# A nanobody against a DUF5615 domain: nonpolar surface among arginines

An arginine offers a binding partner a positive charge, hydrogen-bond donors and a hydrocarbon stem to pack against. This site, on a DUF5615 domain-containing protein from an Actinomycetes bacterium, sets several arginines beside exposed nonpolar side chains. The chemical problem is to cover the nonpolar surface while compensating nearby charges for any water they lose.

Target sequence: MIRLLLDEMLSGTIARQLRERGHDVRSIVESAGQAGCSDAEVLELATREERIVVTLNVADFVSLDRDWAAQGRMHNGIILVSSRRFPQNASFIGGLVTALDAAAASGALPGPGTTRFL

Starting nanobody: QVQLQESGGGLVQAGGSLRLSCTASGRTSIIFMIGWFRQAPGKEREFVATVIWSTDITDYADSVKGRFTISRDNAKNTVYLQMNSLKPEDTAVYYCAAERRNGDENDEDSYYWGQGTQVTVSS

Modelled complex:
Amino acid sequence: MIRLLLDEMLSGTIARQLRERGHDVRSIVESAGQAGCSDAEVLELATREERIVVTLNVADFVSLDRDWAAQGRMHNGIILVSSRRFPQNASFIGGLVTALDAAAASGALPGPGTTRFL
Amino acid sequence: QVQLQESGGGLVQAGGSLRLSCTASGRTSIIFMIGWFRQAPGKEREFVATVIWSTDITDYADSVKGRFTISRDNAKNTVYLQMNSLKPEDTAVYYCAAERRNGDENDEDSYYWGQGTQVTVSS
């Protein structure tokens, strides 16, 4: 239903479980296997593939969003995952999968060029 | 390096409204996001709402979505929390908190806290 790219800080298990729920989800750690892929490269890849970025790196992606807007560039959306609302504990993977699936079902997703918290 | 001053707390009846203010001073250029937490007696401090300082991007705890609205006036270095449809369970000390740009959430120097303002919602 939705097309996502999970950045390198998010487990490939999240991507797999979302795919099991019928979503088109890729993760940086699954497809590239590359440590050191920059946040800018992730956003460019996601935009090229028409995917919404899902990221824990809130500050860097807010800066990228602002830079792209200033340059007249448009990404396909950014979902920010707050560690305050999604603590990285034993429930993190399950909680994030549930929240992203619910956002897809309710249409609570960022549109092109839009950034929002999950 | 950043000082936060809350105001606007008080006593209100259930169903009522209250607006909290938090004014930042000092090195405000280092603030990335600023928001509100609350702590009821005997409970852990919990997230309420936040706004990214340079944008209109906001986040809310599920328990307050649709009832509370955070906004900012950067000319006054102030954020507001408009609290509507208040319930007795909203009773708590409300703290303004600022997260420093490029701070680590696990680094205590990344956070600045106000002294808190009491909100009491009577049934």

Residues are numbered sequentially along each chain, without an antibody numbering scheme. All structures and changes in binding described here are predictions, not measurements.

The target presents a helix bearing Val58, Ala59, Val62 and Arg66, strands bearing Leu80, Thr115 and Phe117, and a loop running from Ser82 through Arg85. Initially, the nanobody's Phe32 lies on the helix and its Ile52 and Ile57 on the strands. Its Glu99 pairs with target Arg84, and its Asp59 and Asp62 with target Arg85. Each trial mutates the baseline, the best nanobody so far.

## The rim and the helix face

Trial 1 combines D56G and T58A in CDR2 with R101Q and N106L in CDR3, and predicted binding is weaker. Positions 56 and 106 have no lasting target contact in either form, position 58 still grazes target Phe117, and Gln101 gives up a faint contact with target Ser63. These small differences do not explain the decline.

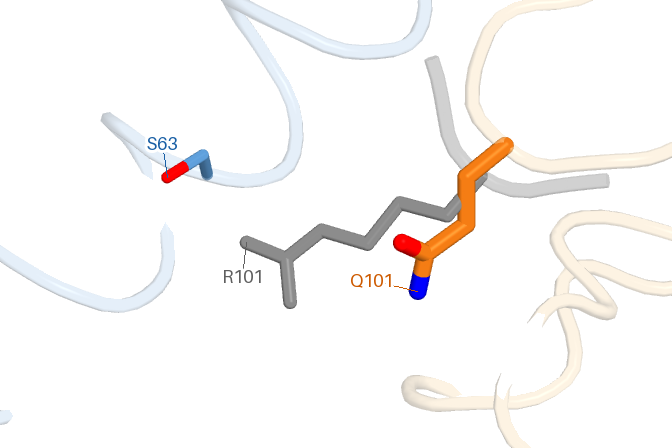
R101Q near target Ser63, with the old side chain in gray, the new one in orange and target residues in blue. Dashes in these pictures mark polar contacts in a single prediction; a bond that most other predictions lack is treated as absent in the text.

Trial 2 makes F32L, S54R, D59R and E99A. Predicted affinity is far lower, and no reliable binding pose emerges. The original side chains pack on target Val58 and Ala59, hydrogen-bond to Arg66, and form salt bridges with Arg85 and Arg84. Removing two acids and adding two arginines probably creates repulsion at this positive surface.

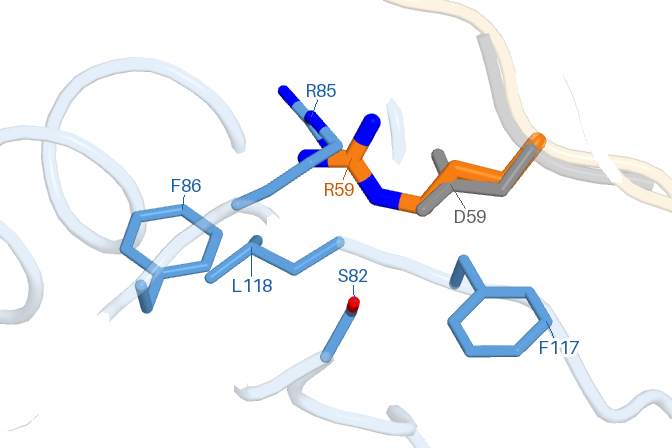
D59R laid onto the earlier design's pose, near target Ser82, Arg85 and Phe117.

In trial 3, F32Y, R101M, E105M and Y111D are predicted to destabilize the complex greatly, leaving its arrangement uncertain. Phe32 in CDR1 is the only substantial contact altered; the three CDR3 residues merely brush target Ser63, Ser83 and Arg84. A tyrosine hydroxyl may fit poorly against the target's nonpolar Val58 and Ala59, though its effect is not isolated.

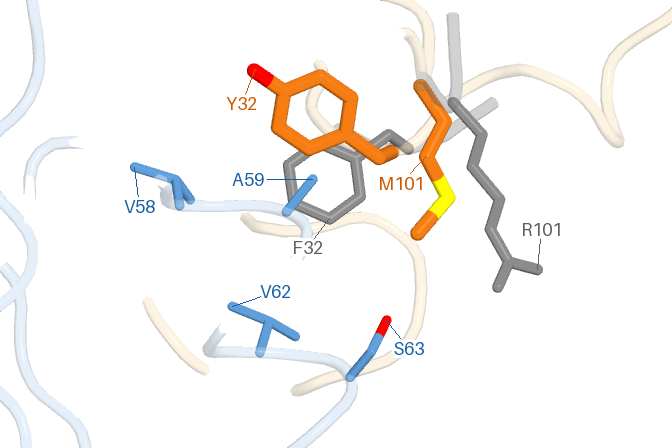
F32Y and R101M beside target Val58, Ala59, Val62 and Ser63.

## CDR2 and the surface around Phe117

Trial 4 pairs S54W with D59A, and predicted binding is much weaker, with no dependable pose. In the baseline, Ser54 hydrogen-bonds to target Arg66, while Asp59 both pairs with target Arg85 and packs on Phe117. Alanine has no charge and little reach, so it plausibly replaces neither role.

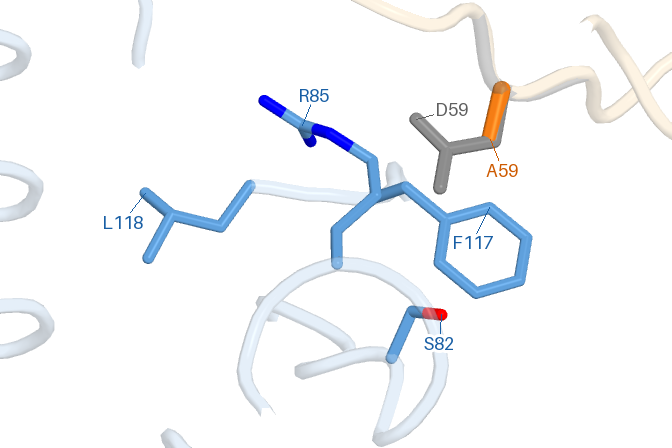
D59A placed on the earlier design's pose, with target Ser82, Arg85 and Phe117.

With I52N, I57V, D59Q and E99I, trial 5 gives far lower predicted affinity and an unresolved binding mode. The baseline's Ile52 covers target Val62 and Phe117, and its Ile57 covers Thr115 and Phe117. Asn52 would put a polar amide on that nonpolar patch just as the acids at 59 and 99 disappear. The costs cannot be separated.

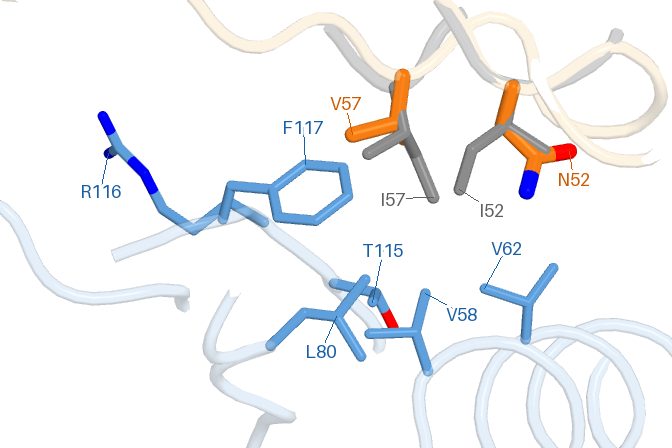
I57V and I52N overlaid on the earlier design's pose, near target Val62, Leu80, Thr115 and Phe117.

Trial 6 introduces I57L and D59N, which are predicted to destabilize the complex severely. No trustworthy pose remains to inspect. Leucine moves the branch point of a side chain resting on target Thr115 and Phe117. Asparagine keeps aspartate's shape, but would give up the salt bridge to target Arg85 without adding nonpolar surface.

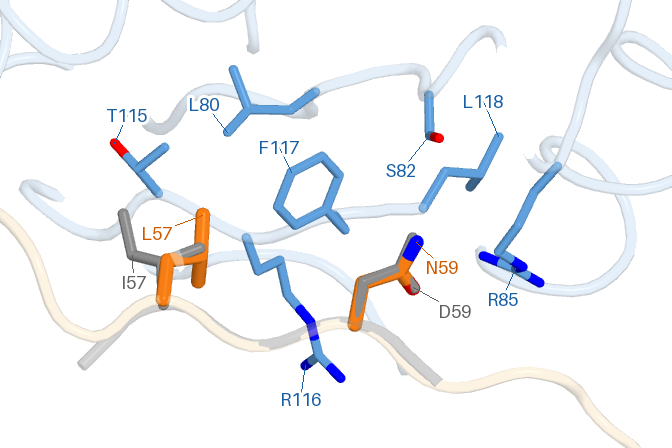
I57L and D59N set on the earlier design's pose, among target Arg85, Thr115 and Phe117.

For M33I and Y111H in trial 7, predicted binding is weaker. Met33 lightly touches target Val58 and Phe117, whereas Ile33 lightly touches Arg84 and Phe117. His111 loses the tyrosine's glancing contact with target Arg84. Such marginal contacts offer no clear explanation.

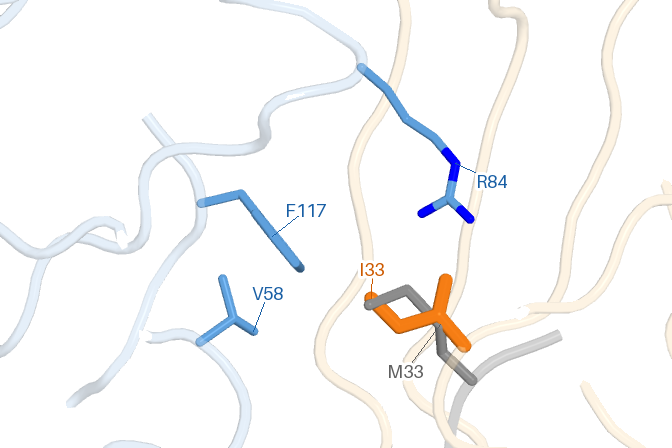
M33I with target Val58, Arg84 and Phe117.

Trial 8 tests T58F and D59L. Predicted affinity falls sharply, and the nanobody cannot be placed reliably. A large ring replaces a threonine that only skims target Phe117, and a branched hydrocarbon replaces the acid paired with target Arg85. Crowding, lost charge pairing or both could be responsible.

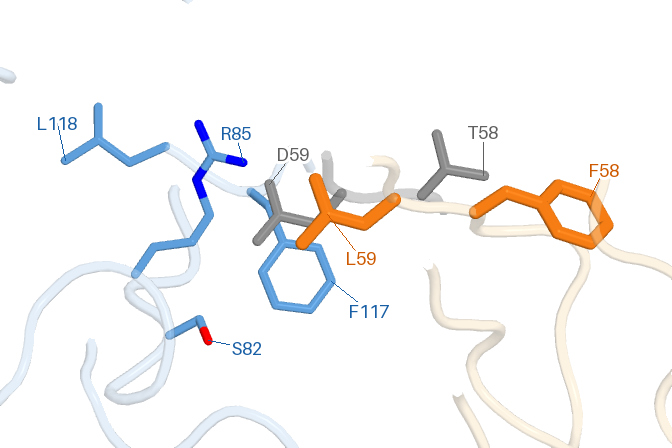
D59L and T58F near target Ser82, Arg85 and Phe117.

Trial 9 brings S54W and I57L together, and predicted binding is weaker. Trp54 trades the hydrogen bond to target Arg66 for packing on Val62 and Arg66. Leu57 extends the isoleucine's contacts to target Leu80 and Arg116, so wider contact need not mean a better fit. Both mutations allow a defined pose here, which suggests that the changes at 59 contribute to the larger losses in trials 4 and 6.

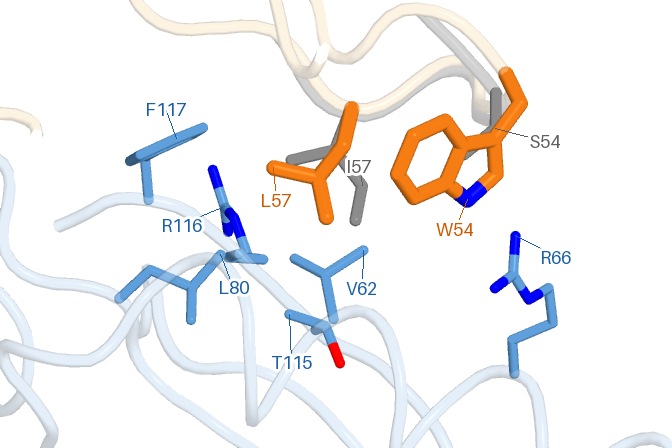
I57L and S54W against target Val62, Arg66, Leu80, Thr115 and Phe117.

## The arginine loop and its neighbours

Trial 10 combines M33E and E99L, and predicted affinity is higher. Leu99 abandons the salt bridge to target Arg84 and has no lasting target contact, but Glu33 takes over that bridge from a position previously only skimming the surface. Nanobody Asn106 also gains a hydrogen bond to target Ser83. The acid may be better placed in CDR1, although neither mutation is tested alone. Both enter the baseline.

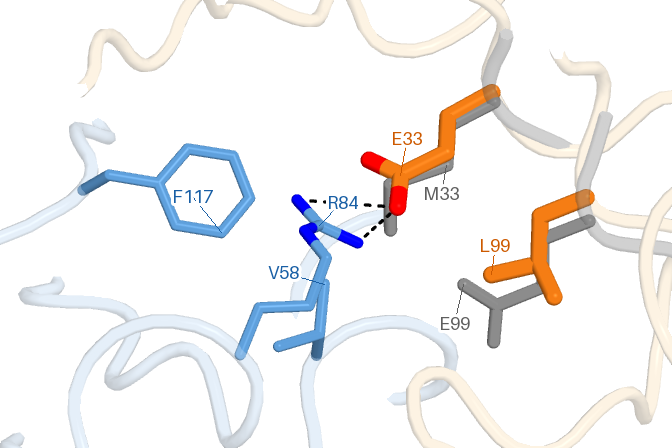
M33E and E99L with target Val58, Arg84 and Phe117.

In trial 11, F32I, I57V, R101K and N102G are predicted to stabilize the complex. Position 32 shifts from target Val58 and Ala59 to Ala59 and Val62, while Val57 retains Thr115 and Phe117. Lys101 and Gly102 make faint new contacts with the helix.

Elsewhere, the backbones of nanobody Ser29 and Ile31 now hydrogen-bond to target Arg66, and nanobody Thr50 packs on Phe117, although its Phe47 and Asp62 disengage from Arg85. Smaller side chains may let the loops settle closer to the helix. All four mutations are kept.

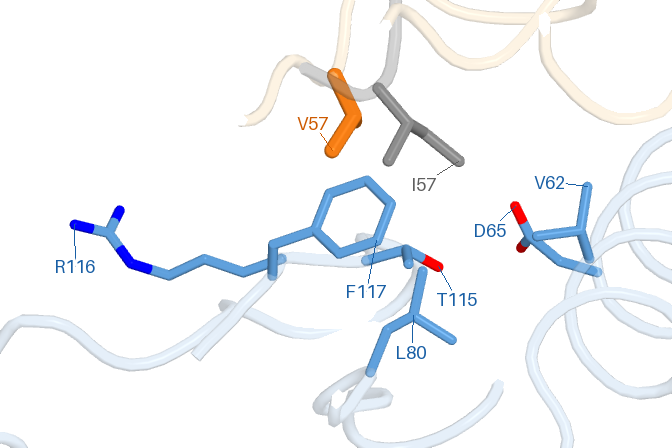
I57V beside target Leu80, Thr115, Arg116 and Phe117.

Trial 12 applies I31T, T50V, D59R and E105R, and predicted binding is far weaker, without a credible pose. The changes at 31 and 50 affect contacts with target Arg66 and Phe117. In this baseline, Glu105 hydrogen-bonds to target Ser82 and Ser83 and pairs with Arg84, while Asp59 still pairs with Arg85. Reversing both charges probably sets arginine against arginine.

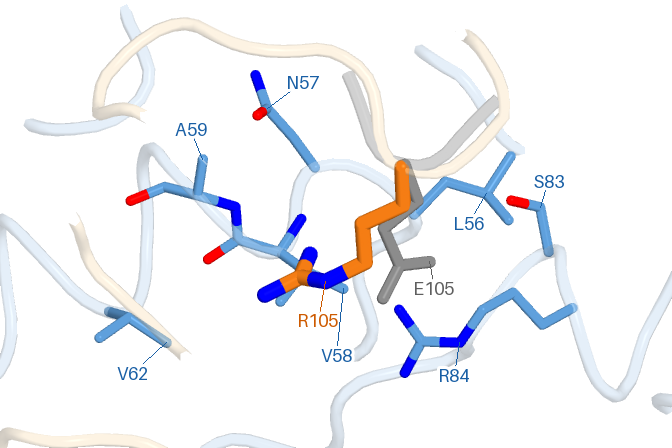
E105R superimposed on the earlier design's pose, near target Val58, Ser83 and Arg84.

S54D and D59M, in trial 13, give higher predicted affinity. Ser54 by now only brushes the helix, and Asp54 has no persistent contact. Met59 gives up the salt bridge but packs on target Ser82, Arg84, Arg85 and Phe117. Its flexible, unbranched chain may fit along the arginines in a way the earlier replacements cannot, though Asp54 could also help through long-range attraction.

Nanobody Asp62 again pairs with target Arg85. The backbones of its Ile32 and Trp53 gain hydrogen bonds to Arg66 as Ser29 lets go, and its Glu33 and Glu105 lose their salt bridges to Arg84. The pair is carried forward, showing that an acid at 59 is dispensable in this setting.

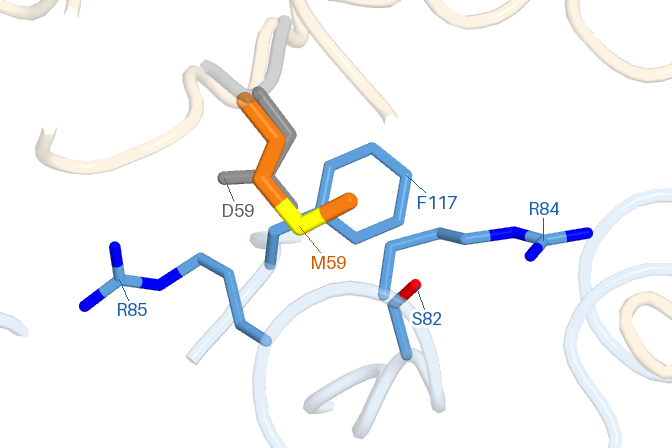
D59M among target Ser82, Arg84, Arg85 and Phe117.

## Where the CDRs meet the helix and strands

Trial 14 makes I32V and E105Y, which are predicted to destabilize the complex greatly and leave the pose in doubt. Valine shortens the side chain lying on target Ala59 and Val62. Tyrosine is unlikely to reproduce the hydrogen bonds from the Glu105 carboxylate to target Ser82 and Ser83.

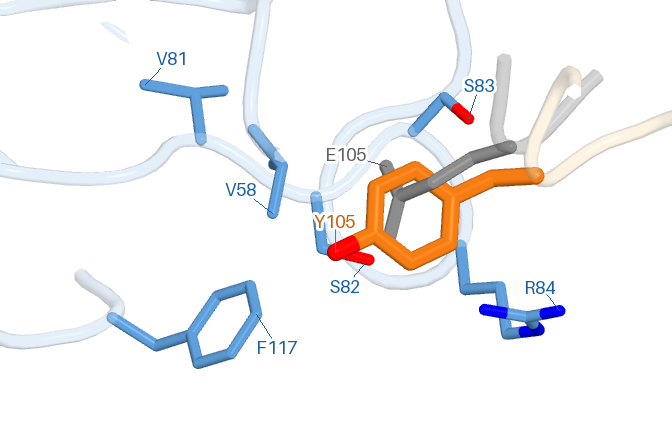
E105Y near target Val58, Ser82, Ser83 and Arg84.

Trial 15 pairs I32L with V57A, and predicted affinity is much lower. Leu32 still packs on target Ala59 and Val62, but the backbone hydrogen bonds from positions 31 and 32 to Arg66 vanish. Ala57 keeps target Phe117 while losing Thr115 and Arg116, and nanobody Phe37 and Thr50 lose their packing too. Salt bridges from Glu33 to target Arg84 and Asp54 to target Arg66 appear without compensating, which suggests that close fit matters more here than added charge pairs.

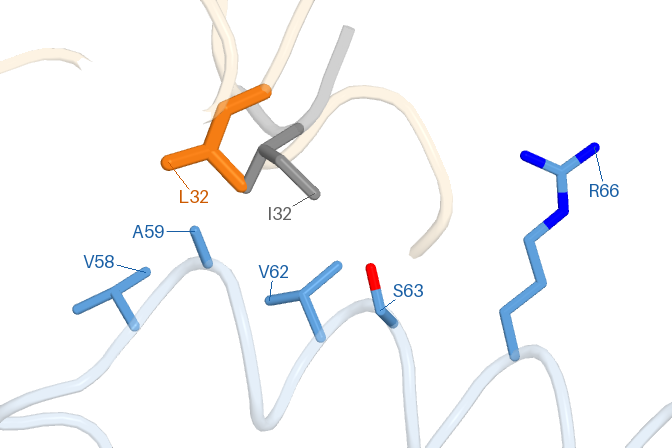
I32L against target Val58, Ala59, Val62 and Arg66.

With I32F, I52Y, K101Y and Y111D in trial 16, predicted binding is far weaker and no convincing pose is found. Rings at 32 and 52 may crowd the surface that the isoleucines cover, including target Val62, Leu80 and Phe117. Lys101 has little contact to lose, but Tyr111 now supplies a hydrogen bond to target Arg84 that the shorter aspartate may not reach.

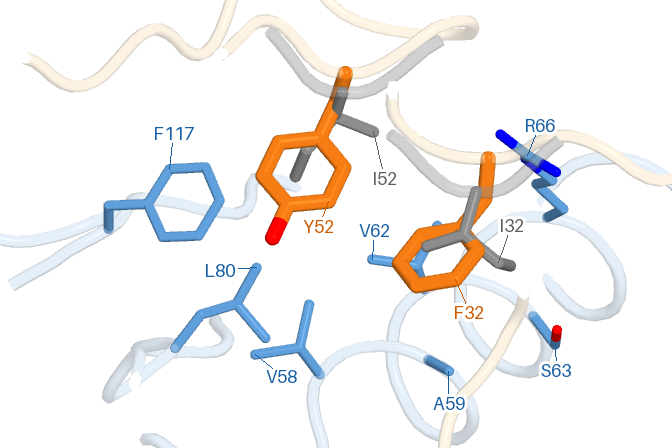
I52Y and I32F laid over the earlier design's pose, with target Ala59, Val62, Leu80 and Phe117.

Trial 17 introduces I52L, T58S, L99K and R100Y. Predicted affinity drops steeply, and the binding geometry is uncertain. Of the original residues only Ile52 packs substantially, on target Val62, Leu80 and Phe117. Leucine's different branching may disturb that fit, and Lys99 adds positive charge near an arginine-rich site, but neither explanation is isolated.

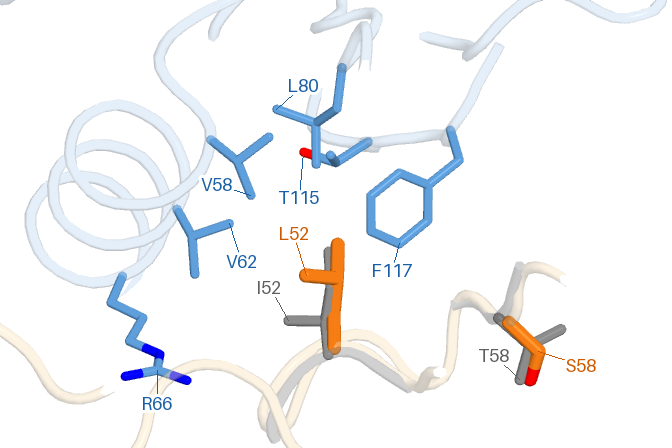
I52L and T58S mapped onto the earlier design's pose, near target Val62, Leu80 and Phe117.

## The whole interface

The best design comes from trial 13 and carries F32I, M33E, S54D, I57V, D59M, E99L, R101K and N102G. Its predicted binding is far stronger than the starting nanobody's, and its interface is modelled with confidence.

Final nanobody: QVQLQESGGGLVQAGGSLRLSCTASGRTSIIIEIGWFRQAPGKEREFVATVIWDTDVTMYADSVKGRFTISRDNAKNTVYLQMNSLKPEDTAVYYCAALRKGGDENDEDSYYWGQGTQVTVSS

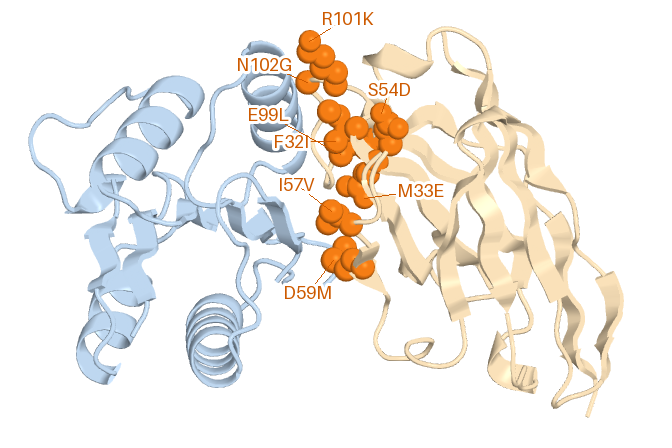
The final complex, with the target in pale blue, the nanobody in pale orange and side chains that differ from the start as orange spheres.

The predictions favor compact, β-branched side chains on the target's nonpolar patch: Ile32 on Ala59 and Val62, Ile52 on Val62, Leu80 and Phe117, and Val57 on Thr115, Arg116 and Phe117. Nanobody Thr50 and the flexible Met59 also cover Phe117.

Each target arginine is met differently. Arg66 bonds to the nanobody backbone at 31, 32 and 53. Arg84 takes packing from Phe37, Phe47 and Met59 and a hydrogen bond from Tyr111. Arg85 pairs with the binder's Asp62 and bonds to its Tyr60 backbone. Beside them, target Ser82 and Ser83 suit polar partners, supplied by Glu105 and Asn106.

The predictions disfavor combinations that put arginine at 59 or 105, reshape Ile52, replace Ile32, or trim position 57 to alanine. Because every trial changes several residues, these preferences are firmer for the combinations than for any single mutation.